The target is a bacterial response regulator.

Target sequence: MKKILIVDDSVSIANAMRRALESLRYEVETLHESATFFDGRVTAFDPDLLILDINMPRFDGFYVLEMAKKINTCPRAKFLMCSTKIFEQDLNRARSLGADDFLIKPFNAAELTAKISALIGPP

Starting binder, the first template: MTAEEYIRIYKTLDGIQLALLRLREEIKRQGGGDEELIEDVDEIYGAVAEVKIDVVEKVMEASRAERQ

This is the structural model for those sequences.
């Protein structure tokens, strides 16, 4: 069973994504506070995919991506960046830091599912 | 300390947490488990987690200084 971790400070958005992906038989966990990414629970979960929101307090998504890669926290995981506003500089920065793809909010379940299937295949 | 040195500290703390998870499993395997001992182990795990977050902040600070 493929494991997906959603890191987004919006509880409602994270829960909506979790429900959609769990209905497709993915194993899903959510984090709503970016600092908890580094407290050990992510290493224990060992996700196949991270859906990482960019705009978060304390540690934004770019910093979480950079630090996760630098310390090799999720060595097998694909990184899907998620944001409401993405400029070309943001895309280039995400790619240079090692992101695998990105998704622009708002999106529907079909758009989400298509991105996930392309990155990690079926559940 | 350098960013790399802090990263090594972070990875050592990861190893400590892994050992605590194995200890937790051993306690549970003892036929019903000792709930008080499990709580003590979980408390230690949480304390290590707090240090790990502080160390990540140190990695960030050191990394920023090194790029200047």
């Amino acid at each position: 069973m493929k494991k997906i971790l959603i890191v987004d400070d919006s509880v409602s958005i994270a829960n909506a994504m979790r429900r959609a992906l769990e209905s497709l038989r993915y194993e899903v966990e959510t984090l709503h506070e970016s600092a908890t990414f580094f407290d050990g629970r992510v290493t224990a979960f060992d996700p196949d995919l991270l859906i990482l929101d960019i705009n978060m307090p304390r540690f934004d998504g770019f910093y979480v991506l950079e630090m996760a890669k630098k310390i090799n926290t999720c060595p097998r995981a694909k990184f899907l960046m998620c944001s409401t506003k993405i400029f070309e500089q943001d895309l280039n920065r995400a790619r240079s830091l090692g992101a695998d793809d990105f998704l622009i909010k708002p999106f529907n379940a079909a758009e989400l599912t298509a991105k996930i299937s392309a990155l990690i295949g079926p559940p | 300390m350098t960013a790399e040195e802090y990263i090594r500290i972070y990875k050592t703390l990861d190893g400590i947490q892994l050992a605590l998870l194995r200890l937790r499993e051993e306690i549970k395997r003892q036929g019903g488990g000792d709930e008080e001992l499990i709580e003590d182990v979980d408390e230690i795990y949480g304390a290590v987690a707090e240090v790990k977050i502080d160390v990540v902040e140190k990695v960030m600070e050191a990394s920023r200084a090194e790029r200047q």

Every structure and every binding outcome described here is a computer prediction, not a laboratory measurement.

Judge the Arg67His variant: does predicted binding to the target drop?

Result: No, it is predicted to hold steady, and the template stays as it is. Binder Arg67, near the end of helix 2, forms a salt bridge with target Glu66 but also sits near target Lys70, which carries the same charge. His67 makes no lasting contact. Losing an attraction and a repulsion together may roughly cancel out.

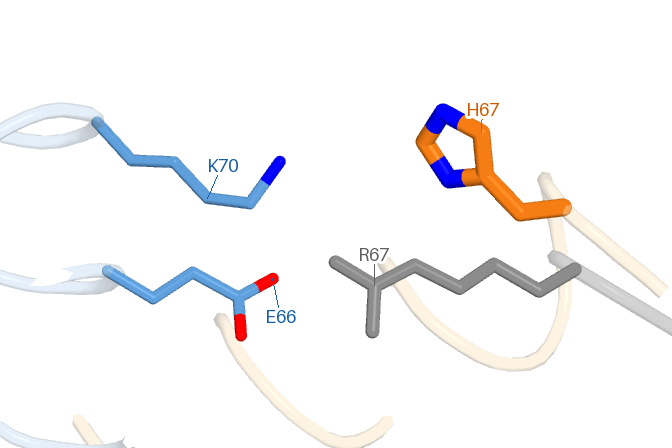
Arg67His near target Glu66 and Lys70, with the old side chain gray, the new one orange and the target's residues blue. Throughout, dashed lines are the polar contacts of just the one model drawn; the text goes by what most predictions agree on, which may be fewer bonds.

I hope you don't mind my asking, but does Ala49Pro + Val59Leu reduce how well the binder is predicted to hold the target?

Result: No, the predicted hold is unaffected, and neither replacement is kept. Both positions are in helix 2. Pro49 still rests against target Asp39, as Ala49 does. Leu59 keeps Val59's contact with target Met67 and reaches Ile71 as well, but binder Ile7 lets go of that same Ile71. The longer side chain may simply take over a surface already covered.

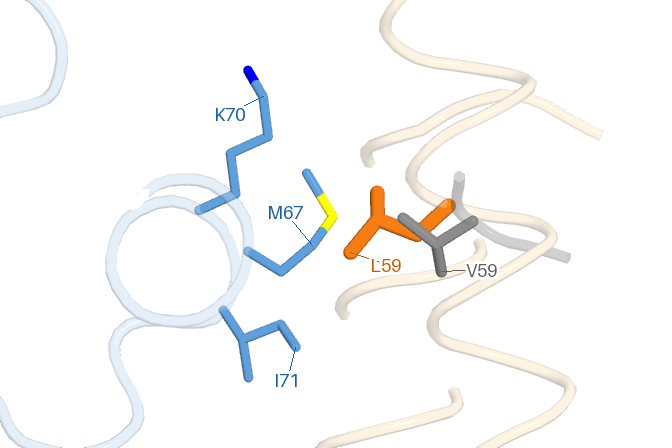
Val59Leu near target Met67, Lys70 and Ile71.

Answer with up, down, or flat: how does the Lys11Arg + Tyr45Glu variant affect predicted binding?

Result: Flat, so the template is unchanged. In helix 1, Lys11 only brushes target Ile71, whereas Arg11's side chain hydrogen-bonds to that residue's backbone. In helix 2, Tyr45 lightly meets target Asp39, Gly40 and Arg41, while the smaller Glu45 grazes Asp39 alone. A gain at one position may offset a loss at the other, though the pair cannot be separated.

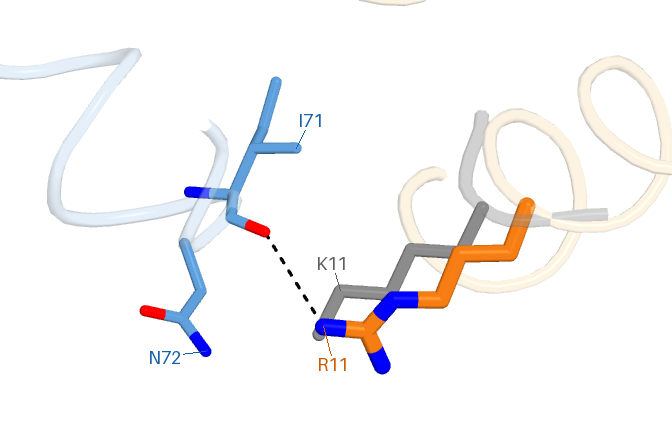
Lys11Arg near target Ile71 and Asn72.

Describe the predicted binding consequence of the Ala49Gly + Lys52Met variant.

Result: Improvement. Both replacements, in helix 2, enter the template. Ala49 sits against target Asp39, and Gly49 makes only slight contact there and with Phe38. Lys52 has loose contact with Phe38, Asp39 and Gly40; Met52 settles firmly against Asp39. Uncharged Met may pack more readily than Lys, but this step cannot say which replacement earns the gain.

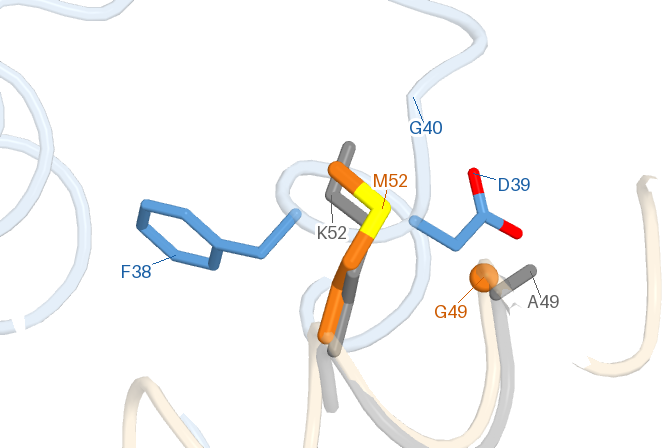
Lys52Met and Ala49Gly near target Phe38, Asp39 and Gly40.

Would the binder be expected to bind better or worse after Asp14Ser + Gln17Arg?

Result: Neither, it should be similar, and the template stands. Both positions are in helix 1. Ser14 touches target Thr43 as lightly as Asp14 does. Gln17's side chain hydrogen-bonds to the backbone of target Asp39; Arg17 keeps that bond and adds packing and a salt bridge with Asp39. It also comes near target Arg41, whose repulsion may cancel the benefit.

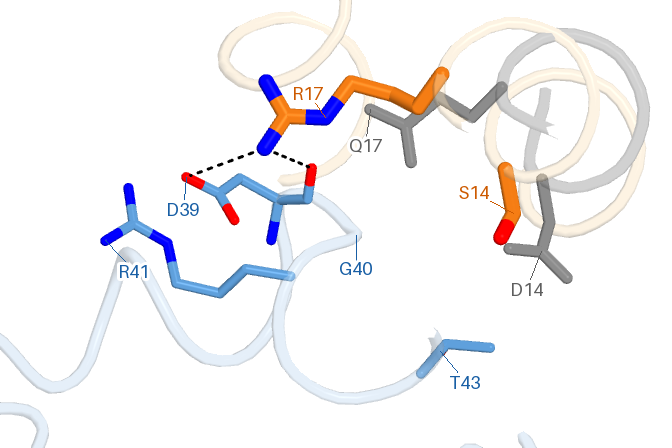
Gln17Arg and Asp14Ser near target Asp39, Gly40, Arg41 and Thr43.

Judge the Gln17Glu + Glu57Arg variant: does predicted binding to the target drop?

Result: Yes, it is predicted to drop by a large margin, and the template is kept. In the template, Gln17 of helix 1 hydrogen-bonds to the backbone of target Asp39, while Glu57 of helix 2 forms a salt bridge with target Arg58 and lies against Phe59. The variant has no reliable predicted placement, so its contacts cannot be compared. Glu17 would bring negative charge towards Asp39, and Arg57 positive charge towards Arg58; either or both may contribute.

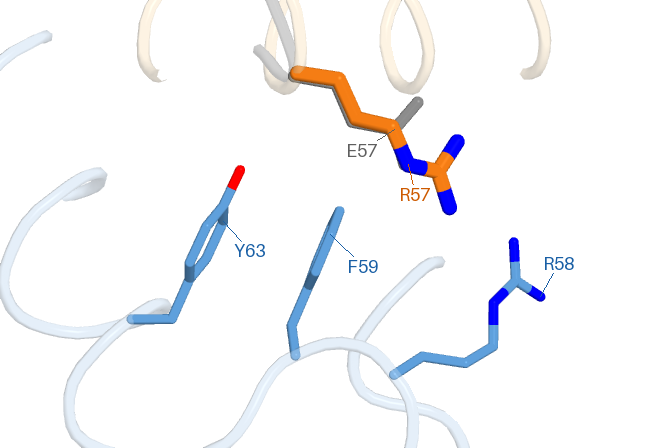
Glu57Arg near target Arg58, Phe59 and Tyr63.

I hope you don't mind my asking, but does Ile7Tyr + Gly49Tyr reduce how well the binder is predicted to hold the target?

Result: Yes, the predicted hold is greatly reduced, and the template stays. Ile7, in helix 1, rests on target Lys70; Gly49, in helix 2, lies lightly by target Phe38 and Asp39. Again the variant cannot be placed dependably. Tyr is larger than either original residue, so crowding is a plausible cause, but the step does not show at which position.

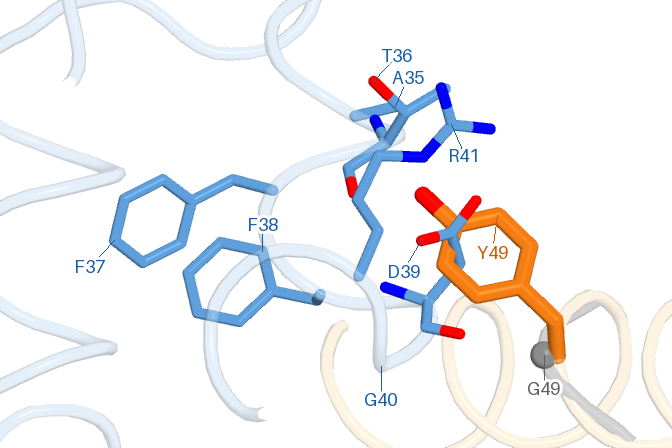
Gly49Tyr, laid onto the earlier design's pose, near target Ala35, Thr36, Phe37, Phe38, Asp39, Gly40 and Arg41.

Answer with up, down, or flat: how does the Gln17Tyr variant affect predicted binding?

Result: Flat, and Gln17 remains in the template. Tyr17 gives up the hydrogen bond to the backbone of target Asp39 but lies across Asp39, Gly40 and Arg41. Nearby, binder Asp14 gains a hydrogen bond and packing with target Thr43, and binder Leu18 reaches Ala44. The broad aromatic contact may make up for the lost hydrogen bond.

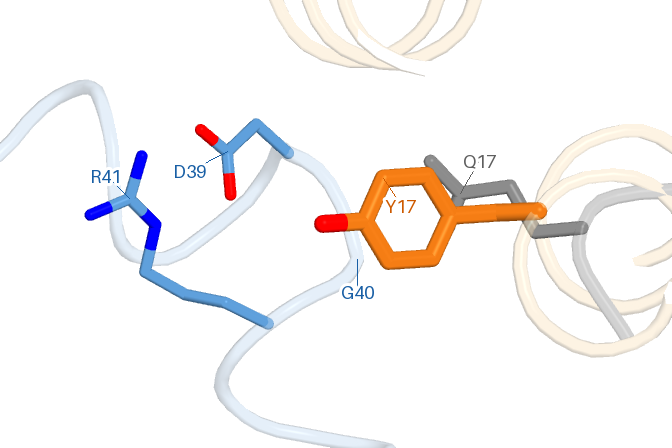
Gln17Tyr near target Asp39, Gly40 and Arg41.

Describe the predicted binding consequence of the Asp14Leu variant.

Result: Improvement, and a large one; Leu14 joins the template. In helix 1, Asp14 only skims target Thr43, while Leu14 packs against it. Binder Leu18 now meets target Gly40, Tyr10 meets Thr73, and Gln17's hydrogen bond moves from the backbone of Asp39 to that of Gly40. Met52 and Ile53 give up contact with Asp39. A nonpolar side chain probably suits this contact better than a charged one.

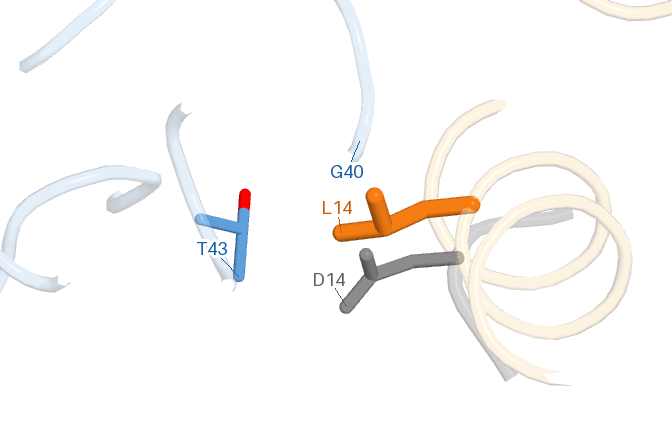
Asp14Leu near target Gly40 and Thr43.

Would the binder be expected to bind better or worse after Gln17Arg, now that Leu14 is in place?

Result: Worse, apparently, and by a wide margin; Gln17 stays. Arg17 again gains a salt bridge with target Asp39 and again nears Arg41. This time binder Leu18 loses Gly40, Leu21 loses Arg41, and Tyr45 loses its hydrogen bond to Asp39. The new charge attraction may not repay those losses. With Ser14 and the earlier template, Arg17 looks neutral, so its effect seems to depend on its surroundings.

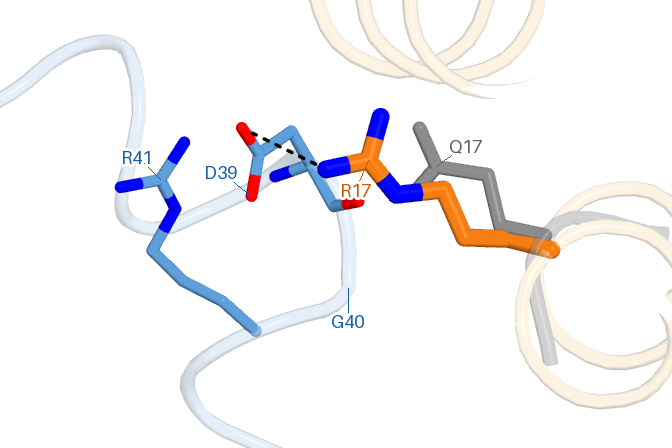
Gln17Arg near target Asp39, Gly40 and Arg41.

Judge the Glu57Lys variant: does predicted binding to the target drop?

Result: No, it is predicted to hold steady, and Glu57 is retained. Lys57 trades a salt bridge with target Arg58 for an unfavorable like-charge approach, yet still lies against target Phe59. That shared packing may matter more here than the charge.

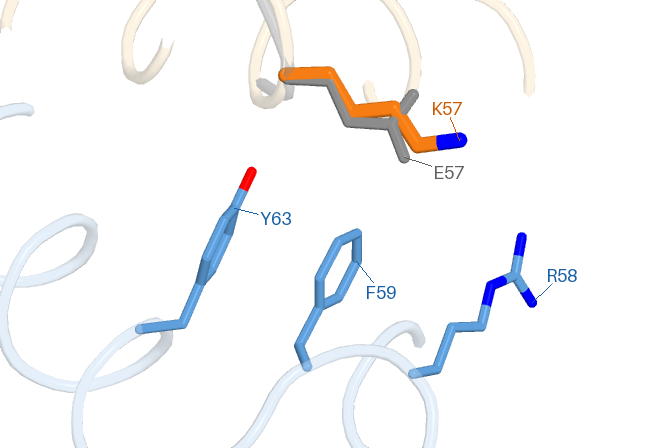
Glu57Lys near target Arg58, Phe59 and Tyr63.

I hope you don't mind my asking, but does Ala3Ser + Val59Ile reduce how well the binder is predicted to hold the target?

Result: No, the predicted hold becomes firmer, and both replacements enter the template. Position 3, in helix 1, has no lasting target contact before or after. Ile59, in helix 2, stays against target Met67 as Val59 does. Binder Ser63 gains a hydrogen bond to target Lys70, while Tyr10 leaves Thr73. Ile's extra bulk may help, but the contacts explain little and the two replacements are not tested apart.

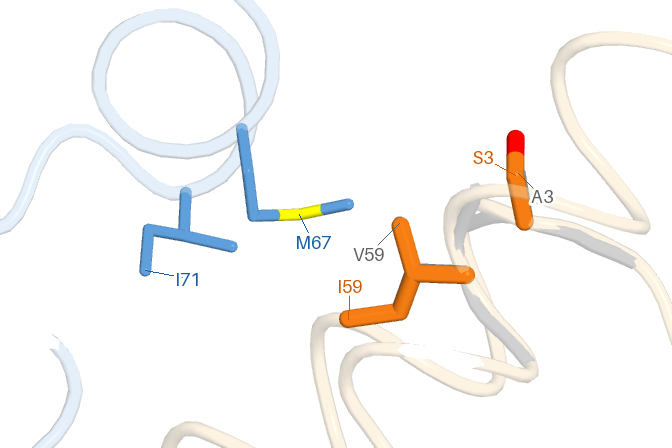
Val59Ile and Ala3Ser near target Met67 and Ile71.

Answer with up, down, or flat: how does the Asp54Lys variant affect predicted binding?

Result: Flat, and the template keeps Asp54. This helix 2 residue has no steady contact with the target, and neither does Lys54. Reversing a charge away from the interface probably changes little.

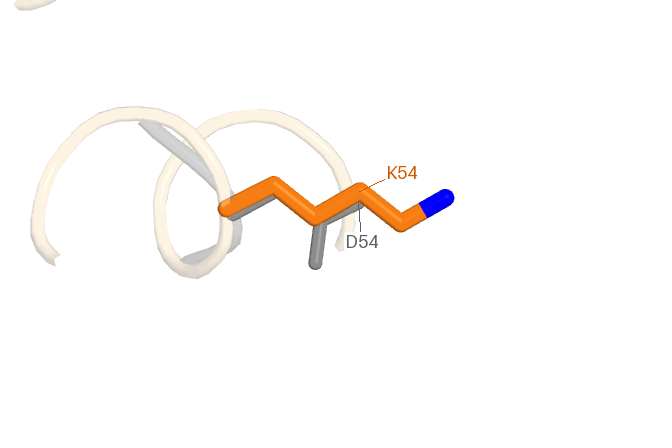
Asp54Lys, with no target residue close enough to be drawn.

Describe the predicted binding consequence of the Glu26Arg + Val51Ile variant.

Result: None, so neither replacement is adopted. Position 26 in helix 1 and position 51 in helix 2 both lack steady target contacts, before and after. Their distance from the interface is the likely reason.

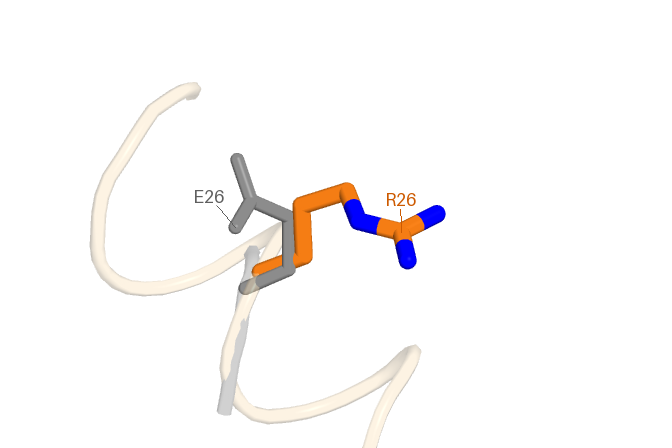
Glu26Arg, with no target residue close enough to be drawn.

Would the binder be expected to bind better or worse after Tyr10Met + Leu14Gln?

Result: Worse, apparently, and far worse; the template stays. Both positions are in helix 1. Tyr10 hydrogen-bonds to the backbone of target Phe38 and lies against Ile71; Met10 keeps only Ile71. Leu14 packs against target Thr43, but Gln14 turns to Ile71, bonding to its backbone. Binder Leu18 also loses Gly40, and Leu21 loses Arg41. Polar Gln may suit position 14 poorly, although Met10 could share the blame.

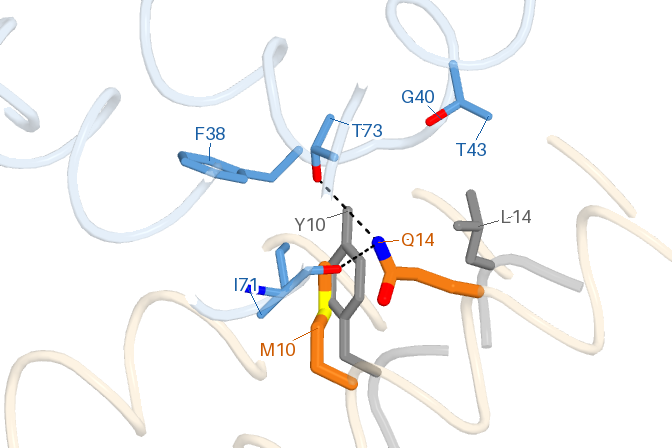
Tyr10Met and Leu14Gln near target Phe38, Gly40, Thr43, Ile71 and Thr73.

Judge the Ile53Met + Ile59Phe variant: does predicted binding to the target drop?

Result: Yes, it is predicted to drop, and both Ile residues remain. In helix 2, Met53 keeps Ile53's contacts with target Ala35, Phe38 and Phe59. Phe59 of the binder stays on target Met67 and adds Lys70, but binder Ser63 loses its hydrogen bond and packing with Lys70, and Met60 leaves Glu66. The bulky new ring may displace these neighbors, though Met53 cannot be cleared.

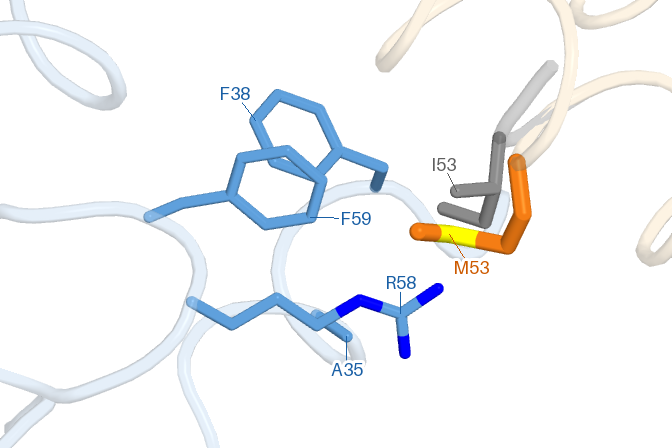
Ile53Met near target Ala35, Phe38, Arg58 and Phe59.

I hope you don't mind my asking, but does Tyr10Met + Glu57Leu reduce how well the binder is predicted to hold the target?

Result: No, the predicted hold is unaffected, and the template stands. Met10 loses Tyr10's hydrogen bond to the backbone of target Phe38 but packs against both Phe38 and Ile71. Leu57 stays on target Phe59, as Glu57 does. Nonpolar packing may compensate for the missing hydrogen bond. Met10 is evidently not ruinous in this pairing, which shifts some suspicion for the earlier Tyr10Met + Leu14Gln decline towards Gln14, without proving it.

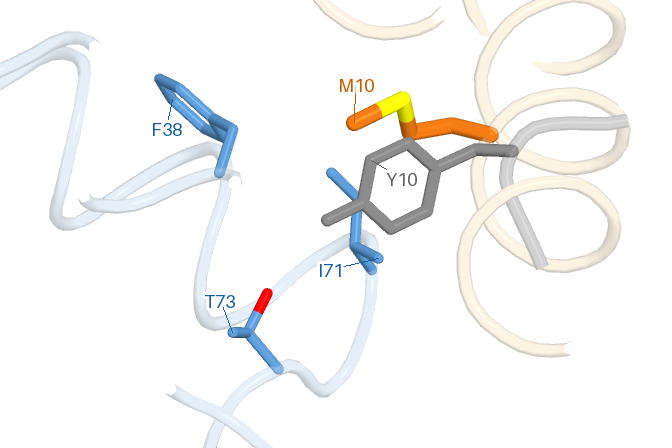
Tyr10Met near target Phe38, Ile71 and Thr73.

Answer with up, down, or flat: how does the Glu26Leu + Glu50Lys variant affect predicted binding?

Result: Flat, and neither replacement is carried forward. Position 26 in helix 1 and position 50 in helix 2 have no steady target contact in either version, so there is little at the interface for them to alter.

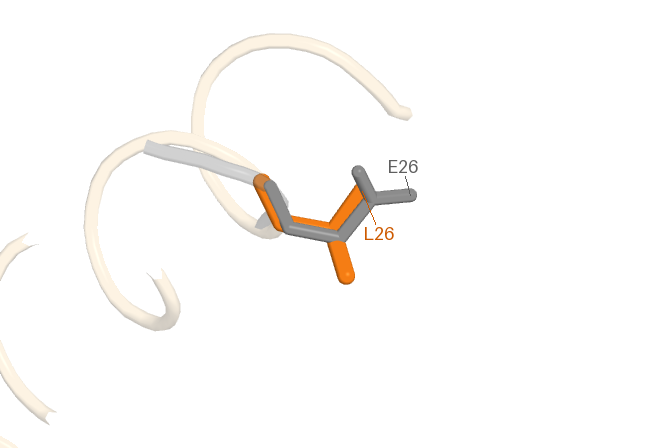
Glu26Leu, with no target residue close enough to be drawn.

The best design overall is therefore the template carrying Ala3Ser, Asp14Leu, Ala49Gly, Lys52Met and Val59Ile, predicted to bind far better than the starting binder.

Final binder: MTSEEYIRIYKTLLGIQLALLRLREEIKRQGGGDEELIEDVDEIYGAVGEVMIDVVEKIMEASRAERQ

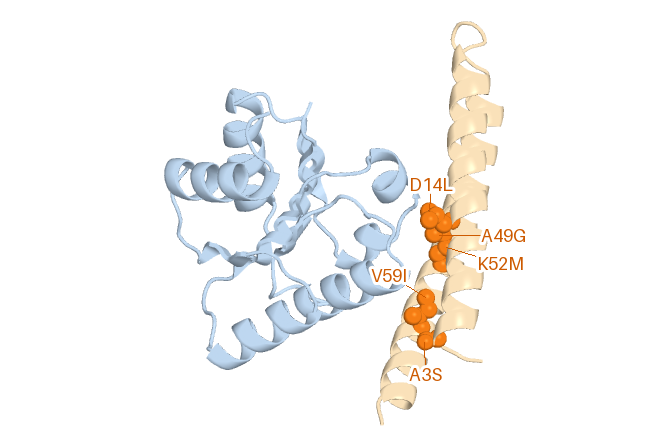
The whole final complex, with the target pale blue, the binder pale orange, and the side chains that differ from the start shown as orange spheres.

What does this target want from a binder? The predictions favor two helices with nonpolar side chains at their center. In helix 1, the clearest lesson is Leu at position 14, against target Thr43: it far outperforms Asp, and Gln there belongs to a failed pair. Position 17 favors an uncharged side chain that can reach the backbone near Gly40. Tyr is tolerated in one template, Arg ranges from neutral to harmful, and Glu appears only in a failed pair. Position 10 accepts Tyr or, in one pairing, Met.

In helix 2, Ile53, Val56 and Met60 cover a greasy patch that includes target Phe38, Tyr63 and Met67. Position 59 seems to prefer medium-sized Ile, while Phe comes with a decline. Position 57 needs contact with target Phe59 more than a particular charge, although Arg there is part of a failed pair. At the helix's end, Arg64 and Arg67 pair with target Glu66, but His67 costs nothing in the starting binder.

The predictions advise against Tyr at positions 7 and 49 together, and against assuming that a new salt bridge must help. Replacements at positions 26, 50, 51 and 54, away from the target, offer no predicted gain.